Researcher: What surface does this minibinder cover on YxlF, a putative bacterial ABC transporter ATP-binding protein?

The target is: MELIIDRLSKQYKNKIAVDRISLTLHQGVYGLLGANGAGKTTLMRMLCGILRPTSGTVMFENMDVSTEDYRKELGYLPQDFGYYPNFTGRDFLMYMAVLKGMTKSRAQKRCAKLLDEVGLKEMGDKKIKTYSGGMKQRLGIAQALLSHPRILILDEPTAGLDPKERVRFRDMIAALGKESIVILSTHIVSDIEHIADRILLMKDGQIIFNGTQEEIGEDLEEFYLKQFEEVGEHA

The starting binder is: EDPWYFDEDTTVEEALERLPKEVDKYLAKGDIRKARFFHYVKLAVEVNGKDEEYGKEDIKDALEMFKELFEKMEQ

Predicted structure:
Amino acid sequence: MELIIDRLSKQYKNKIAVDRISLTLHQGVYGLLGANGAGKTTLMRMLCGILRPTSGTVMFENMDVSTEDYRKELGYLPQDFGYYPNFTGRDFLMYMAVLKGMTKSRAQKRCAKLLDEVGLKEMGDKKIKTYSGGMKQRLGIAQALLSHPRILILDEPTAGLDPKERVRFRDMIAALGKESIVILSTHIVSDIEHIADRILLMKDGQIIFNGTQEEIGEDLEEFYLKQFEEVGEHA
Amino acid sequence: EDPWYFDEDTTVEEALERLPKEVDKYLAKGDIRKARFFHYVKLAVEVNGKDEEYGKEDIKDALEMFKELFEKMEQ
């Protein structure tokens, strides 16, 4: 199982947001670290097929990111996912499941299971406008999992989760990483330390480190902070 | 005839007002294929449109990208 990113770039008029990234990813959990503006969100959007690259390619097992076959393998939670506040959580998941091509019968079973797994079993029939930020986040995680994705891309997925919810999330992601390629971003270093098999550090549109915490050989937070001392000196 | 058309001057805000209505319209008609098209466009505009650099040319590019996808599926 391989996700191949080859010289992937995104350039806007006056800025290169992602600058010729090449990576090959396998089953496991990848923690994507970087400051705001480093290019993490732009990279994730291109991997999700919602932002066309300026150049380069993304391939999953001979499926190009531009194809429906690739998109069938994909689960995505963006940072500020747009919910329908007047839908119930269950109605929202059913809506998304139908859009992904699931039958109503299969969708009903899948939605019930996911609501339970993310701790929303009792709240599934309440309107999303009544949800806390953490409940919306857990609903977003559930929608990303609807299709049993082999590529799972999660942008700041632990935001708004309390400690018990973070542990539940960590256990779920660890299990998914055994059968899937999971890429998650967070600025919370402790989440990465407990979840990720490998660390991807992004700076100025480039991957400047790719490896395990053992290969870093120091405290991850200290390592991370050292990478941004030079940026502050030039501001 | 072309359900994927937006005015070339359509803003992100205008697109996000229209796109959910198109998804619901085609779902009500039972046209899941067109509903998914507008859903993908909505997702792209909603997520990318938070960036100041994302404008009408990028919306048009997103429409074209998904139009190509769904035309291939029709074959």
């Amino acid at each position: 199982m391989e996700l191949i990113i080859d010289r992937l770039s995104k350039q806007y008029k006056n800025k290169i947001a992602v600058d010729r990234i090449s990576l090959t990813l396998h089953q496991g959990v990848y923690g994507l670290l970087g400051a705001n503006g480093a290019g993490k969100t732009t990279l994730m959007r291109m991997l999700c097929g919602i932002l066309r690259p300026t150049s380069g390619t993304v391939m999953f097992e001979n499926m190009d990111v531009s194809t429906e076959d690739y998109r069938k393998e994909l689960g995505y939670l963006p940072q500020d996912f747009g919910y329908y506040p007047n839908f119930t959580g269950r109605d929202f998941l059913m809506y998304m499941a139908v859009l992904k091509g699931m039958t109503k019968s299969r969708a009903q079973k899948r939605c019930a299971k996911l609501l339970d797994e993310v701790g929303l079993k009792e709240m599934g029939d309440k309107k999303i406008k009544t949800y806390s930020g953490g409940m919306k986040q857990r609903l977003g995680i559930a929608q990303a999992l609807l299709s049993h994705p082999r590529i799972l891309i999660l942008d700041e997925p632990t935001a708004g989760l309390d400690p018990k919810e973070r542990v539940r999330f960590r256990d779920m992601i660890a299990a998914l990483g055994k059968e899937s390629i999971v890429i998650l971003s967070t600025h919370i270093v402790s989440d990465i330390e407990h979840i990720a098999d490998r660390i991807l550090l992004m700076k100025d549109g480039q991957i400047i480190f790719n490896g395990t915490q053992e290969e870093i050989g120091e405290d991850l937070e200290e390592f991370y902070l050292k990478q941004f001392e030079e940026v502050g000196e030039h501001a | 005839e072309d359900p994927w058309y937006f005015d070339e001057d359509t803003t992100v805000e205008e697109a996000l007002e229209r796109l959910p209505k198109e998804v619901d319209k085609y779902l009500a008609k039972g046209d899941i294929r067109k509903a998914r098209f507008f859903h993908y466009v909505k997702l792209a505009v909603e997520v990318n449109g938070k960036d100041e650099e994302y404008g009408k040319e990028d919306i048009k590019d997103a429409l074209e990208m998904f139009k190509e996808l769904f035309e291939k599926m029709e074959q």

Modeller: It covers hydrophobic patches around target Ile50 and Leu99, bordered by charged residues including Arg45, Arg52 and Glu68. All structures and binding outcomes here are computed predictions, not measurements.

Researcher: Binder Asn48, in helix 2, hydrogen-bonds to the backbone of target Ile50. Describe the predicted effect of Asn48Asp.

Modeller: Decline, and a large one. The variant finds no reliable binding position. Aspartate probably cannot replace the amide as a hydrogen-bond donor, and its charge is costly to bury.

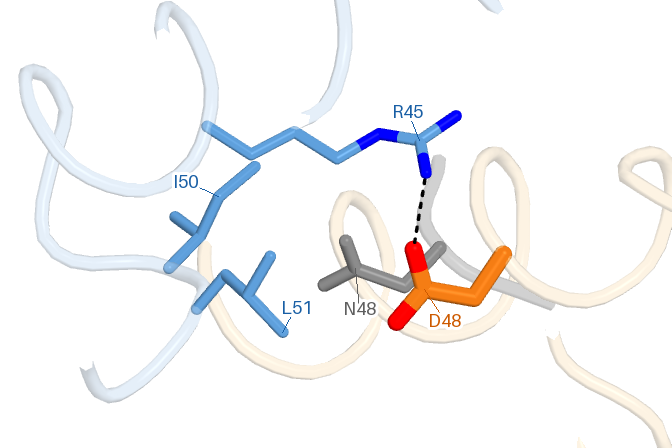
Asn48Asp near target Arg45, Ile50 and Leu51, with the old side chain gray, the new one orange and target residues blue. The close-ups each come from a single predicted structure, whose polar contacts are dashed; the text counts only contacts that most of the models share.

Researcher: Binder Asp51, in a loop, forms a salt bridge with target Arg45. Does Asp51Ser hurt or help?

Modeller: It hurts predicted binding. Serine only grazes Arg45, so the lost charge pairing is the likely cost.

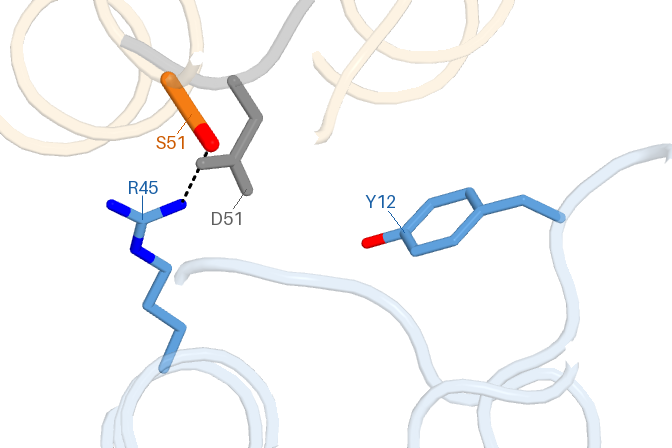
Asp51Ser beside target Tyr12 and Arg45.

Researcher: How would Asp51Ile, at that same salt bridge, change the interaction?

Modeller: It would be expected to weaken it greatly, and no dependable complex emerges. Isoleucine removes the charge too, and its greasy bulk may suit this polar site even less than serine.

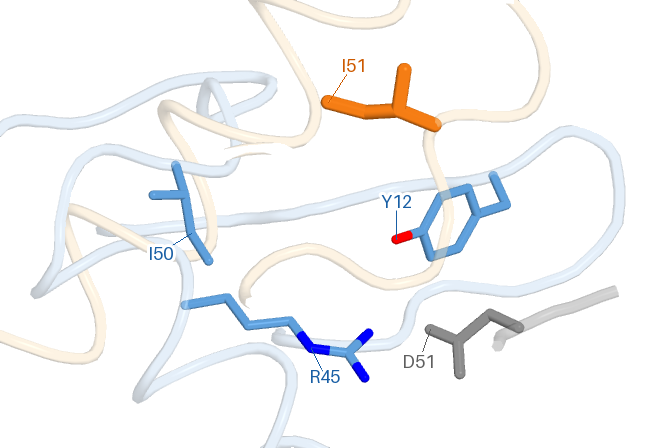
Asp51Ile laid onto the earlier design's pose, near target Tyr12, Arg45 and Ile50.

Researcher: Binder Lys50, in helix 2, rests against target Asp80 and hydrogen-bonds to its backbone. What is the consequence of Lys50Gln?

Modeller: Essentially none is predicted. Glutamine keeps the packing without the hydrogen bond, suggesting that neither that bond nor the charge adds much.

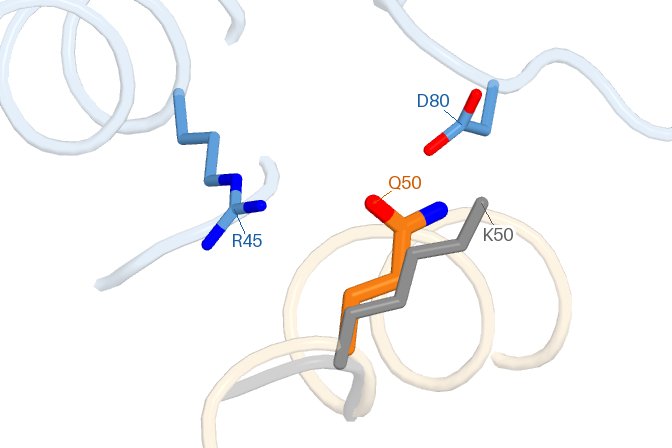
Lys50Gln with target Arg45 and Asp80.

Researcher: Binder Leu69, in helix 3, lies against target Thr67 and Glu68. Say whether Leu69Gln hurts or helps.

Modeller: It helps in the prediction, and this variant becomes the incumbent, the design that later replacements build on. Glutamine contacts target Ser66 and hydrogen-bonds to target Arg71, so an amide seems to suit this polar edge better.

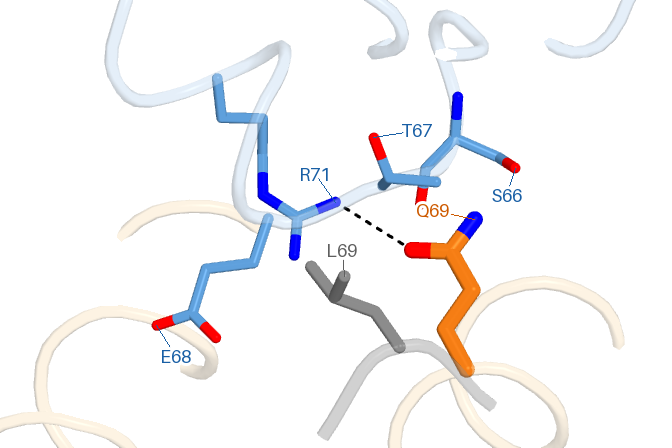
Leu69Gln among target Ser66, Thr67, Glu68 and Arg71.

Researcher: Binder Arg36, in helix 2, pairs with target Glu68, touches target Leu99 and sits near target Lys72. How would Arg36Gly change binding?

Modeller: It would strengthen modelled binding, and it carries forward. Glycine hardly reaches Leu99, but binder Leu43 gains contact with target Phe81, and binder Asp61 a backbone hydrogen bond to target Arg52. Relief from repulsion by Lys72, with some resettling, may outweigh the lost salt bridge.

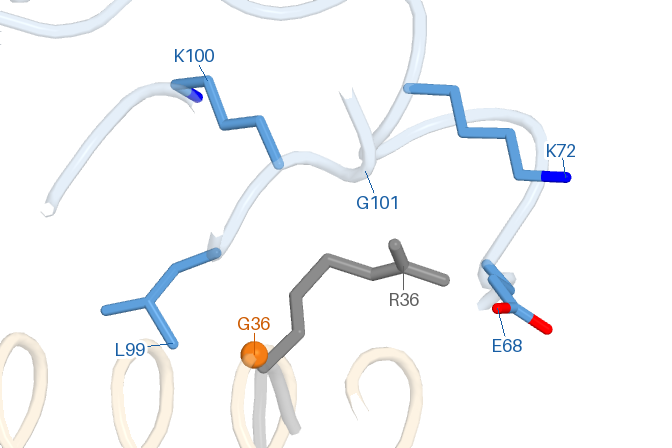
Arg36Gly near target Glu68, Lys72 and Leu99.

Researcher: Binder Glu53, in a loop, makes a salt bridge with target Lys15. Sum up the prediction for Glu53Ser.

Modeller: Decline. Serine holds no lasting contact with the target. Other contacts come and go, but losing the charge pair is the simplest explanation.

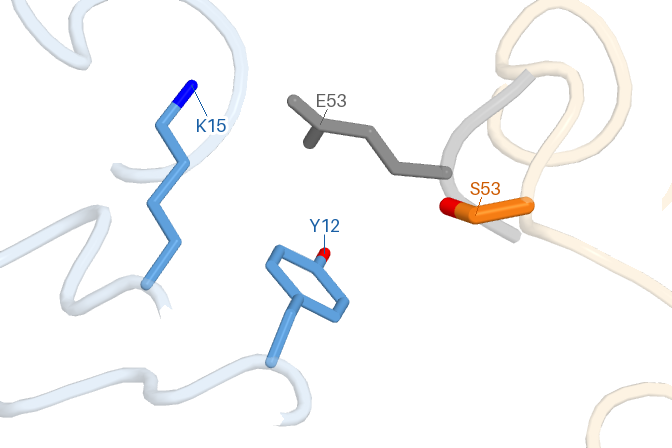
Glu53Ser beside target Tyr12 and Lys15.

Researcher: Binder Tyr40, in helix 2, hydrogen-bonds to the target backbone at Cys48 and Gly49 and leans on target Ile50 and Arg71. Does Tyr40Thr hurt or help?

Modeller: Neither, as modelled, so the incumbent stays. Threonine only brushes Ile50 and Arg71, and the contacts don't explain why so much can go at so little cost.

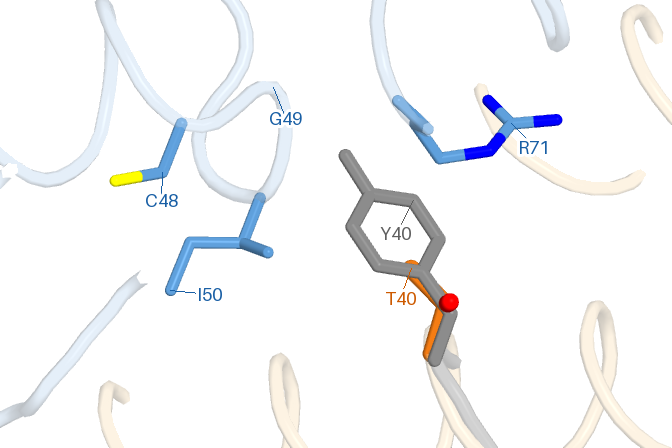
Tyr40Thr with target Cys48, Gly49, Ile50 and Arg71.

Researcher: Binder Leu43, in helix 2, nestles against target Tyr76 and Phe81. What would Leu43Ala do to the interaction?

Modeller: It would weaken it sharply, by prediction. Alanine makes no consistent contact, and binder Ile32, Arg33 and Phe37 lose packing, despite gains elsewhere. A methyl group is probably too short to reach those aromatic rings.

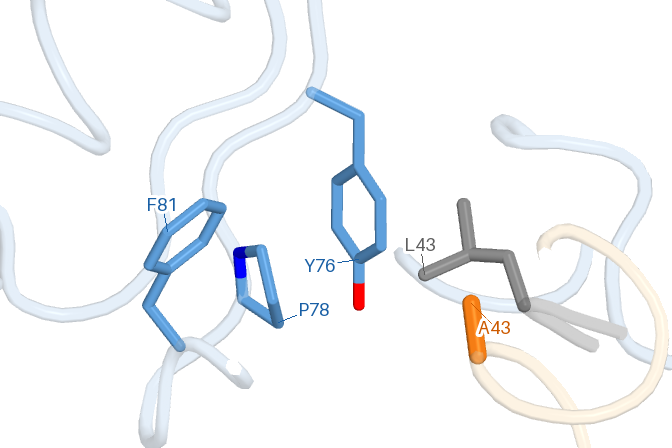
Leu43Ala near target Tyr76, Pro78 and Phe81.

Researcher: Binder Phe66, in helix 3, now just skims target Gly49 and Ile50. Briefly, what effect does Phe66Trp have?

Modeller: None to speak of in computed binding. Tryptophan skims the same residues and target Arg71, so the larger ring apparently adds little useful packing.

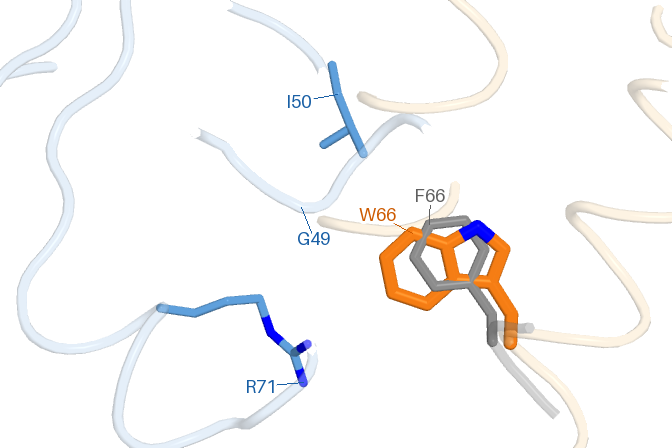
Phe66Trp beside target Gly49, Ile50 and Arg71.

Researcher: Binder Leu27, in helix 1, contacts target Leu99. Is Leu27Phe a help or a hindrance?

Modeller: A predicted hindrance. Phenylalanine reaches target Tyr95 and Val98 as well as Leu99, but binder Arg33, Phe37 and Tyr40 lose contacts. The ring may favor helix 1's fit at the expense of helix 2's.

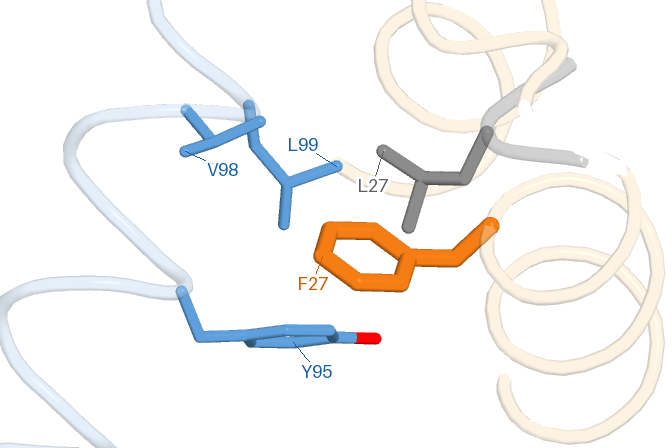
Leu27Phe with target Tyr95, Val98 and Leu99.

Researcher: Binder Val47, in helix 2, sits against target Arg45, Ile50 and Pro78, with a backbone hydrogen bond to Arg45. How would Val47Ile change things?

Modeller: It likely wouldn't change predicted binding. Isoleucine meets the same residues without that bond, while binder Leu43 loses touch with target Tyr76. The site seems to accept either branched side chain.

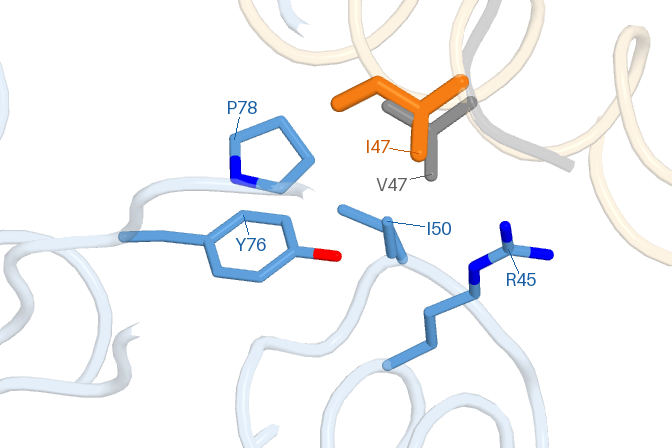
Val47Ile among target Arg45, Ile50, Tyr76 and Pro78.

Researcher: Binder His39, in helix 2, lies on target Met96 and Leu99. What is the binding consequence of His39Trp?

Modeller: About none, as computed. Tryptophan keeps those partners, adds target Phe81 and Tyr95, and hydrogen-bonds to target Tyr84. Contacts lost by binder Tyr40 and Asp61 may offset the gains.

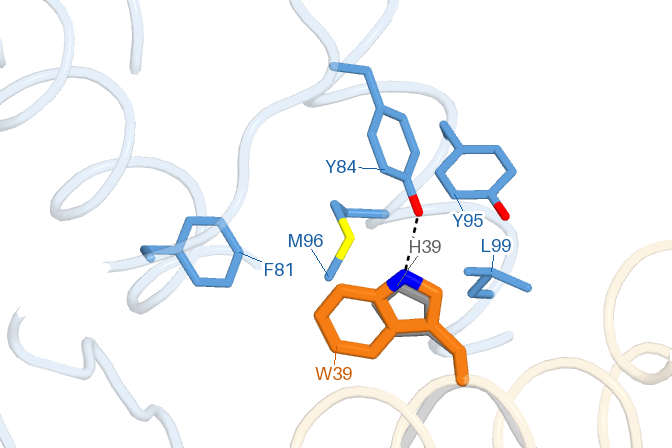
His39Trp near target Phe81, Tyr84, Tyr95, Met96 and Leu99.

Researcher: Binder Pro20, in helix 1, has no persistent target contact. Does Pro20Gln hurt or help?

Modeller: It helps predicted binding, giving a new incumbent. Glutamine hydrogen-bonds to target Tyr84 and Tyr95, and binder Tyr54, Glu57 and Asp58 engage target Tyr12, although binder Asn48 and Asp51 lose their bonds to target Arg45. The gain plausibly comes from an amide that can reach the tyrosine hydroxyls.

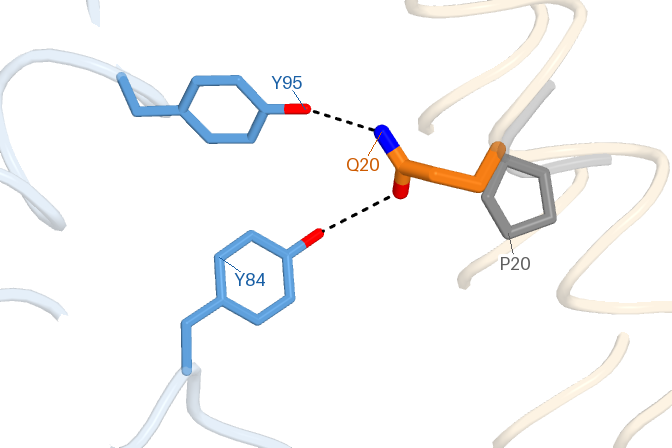
Pro20Gln beside target Tyr84 and Tyr95.

Researcher: Binder Asp51 now only grazes target Arg45. How would Asp51Glu alter the interaction?

Modeller: It is expected to leave it about the same. The longer glutamate restores the salt bridge, but binder Val47 loses its backbone bond to Arg45, among other shifts that perhaps cancel out.

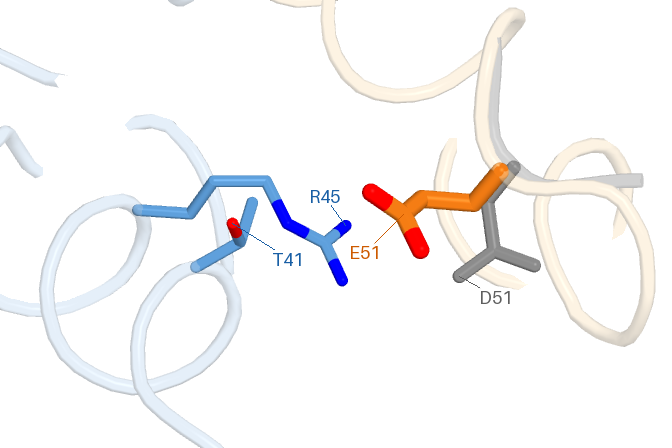
Asp51Glu with target Thr41 and Arg45.

Researcher: Binder Tyr40 still bonds to the backbone of target Cys48 and touches target Ile50 and Arg71. What effect is predicted for Tyr40Asp?

Modeller: None, or nearly so. Aspartate forms a salt bridge with Arg71, while binder Phe37 loses contact there. Since threonine also fares similarly, this position seems simply tolerant.

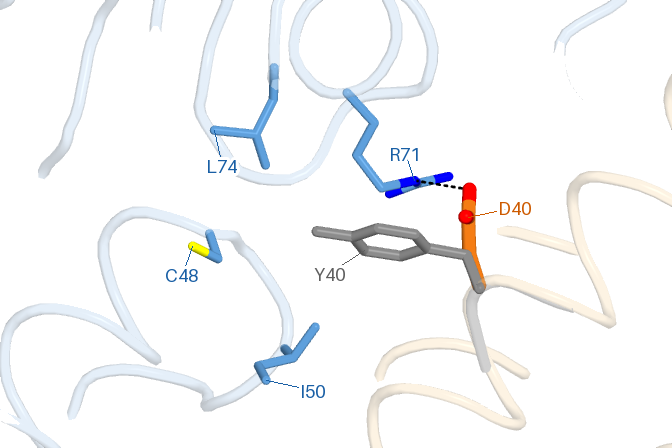
Tyr40Asp near target Cys48, Ile50, Arg71 and Leu74.

Researcher: Which design ranks best overall?

Modeller: Pro20Gln+Arg36Gly+Leu69Gln, with a confidently modelled interface and far better predicted binding than the start. Its sequence is: EDPWYFDEDTTVEEALERLQKEVDKYLAKGDIRKAGFFHYVKLAVEVNGKDEEYGKEDIKDALEMFKEQFEKMEQ

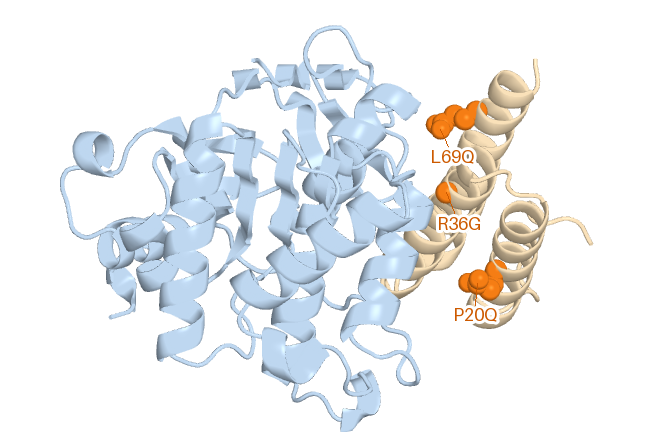
The whole final complex, with the target pale blue, the binder pale orange and side chains that differ from the start as orange spheres.

Researcher: What does this target want from a binder?

Modeller: The predictions favor a helix 2 with a sizeable hydrophobic side chain at binder position 43 against target Tyr76 and Phe81, a branched one at 47, and a neutral amide at 48 for the backbone of target Ile50. Around that core, they favor glutamines at binder positions 20 and 69 for hydrogen bonding, acids at 51 and 53 facing target Arg45 and Lys15, and glycine over arginine at 36, near target Lys72.

They argue against shrinking binder Leu43, making Asn48 acidic, removing the loop's acids or enlarging Leu27 to phenylalanine. Binder positions 39, 40, 50 and 66 tolerate the replacements tried, and extra contacts alone do not ensure stronger predicted binding.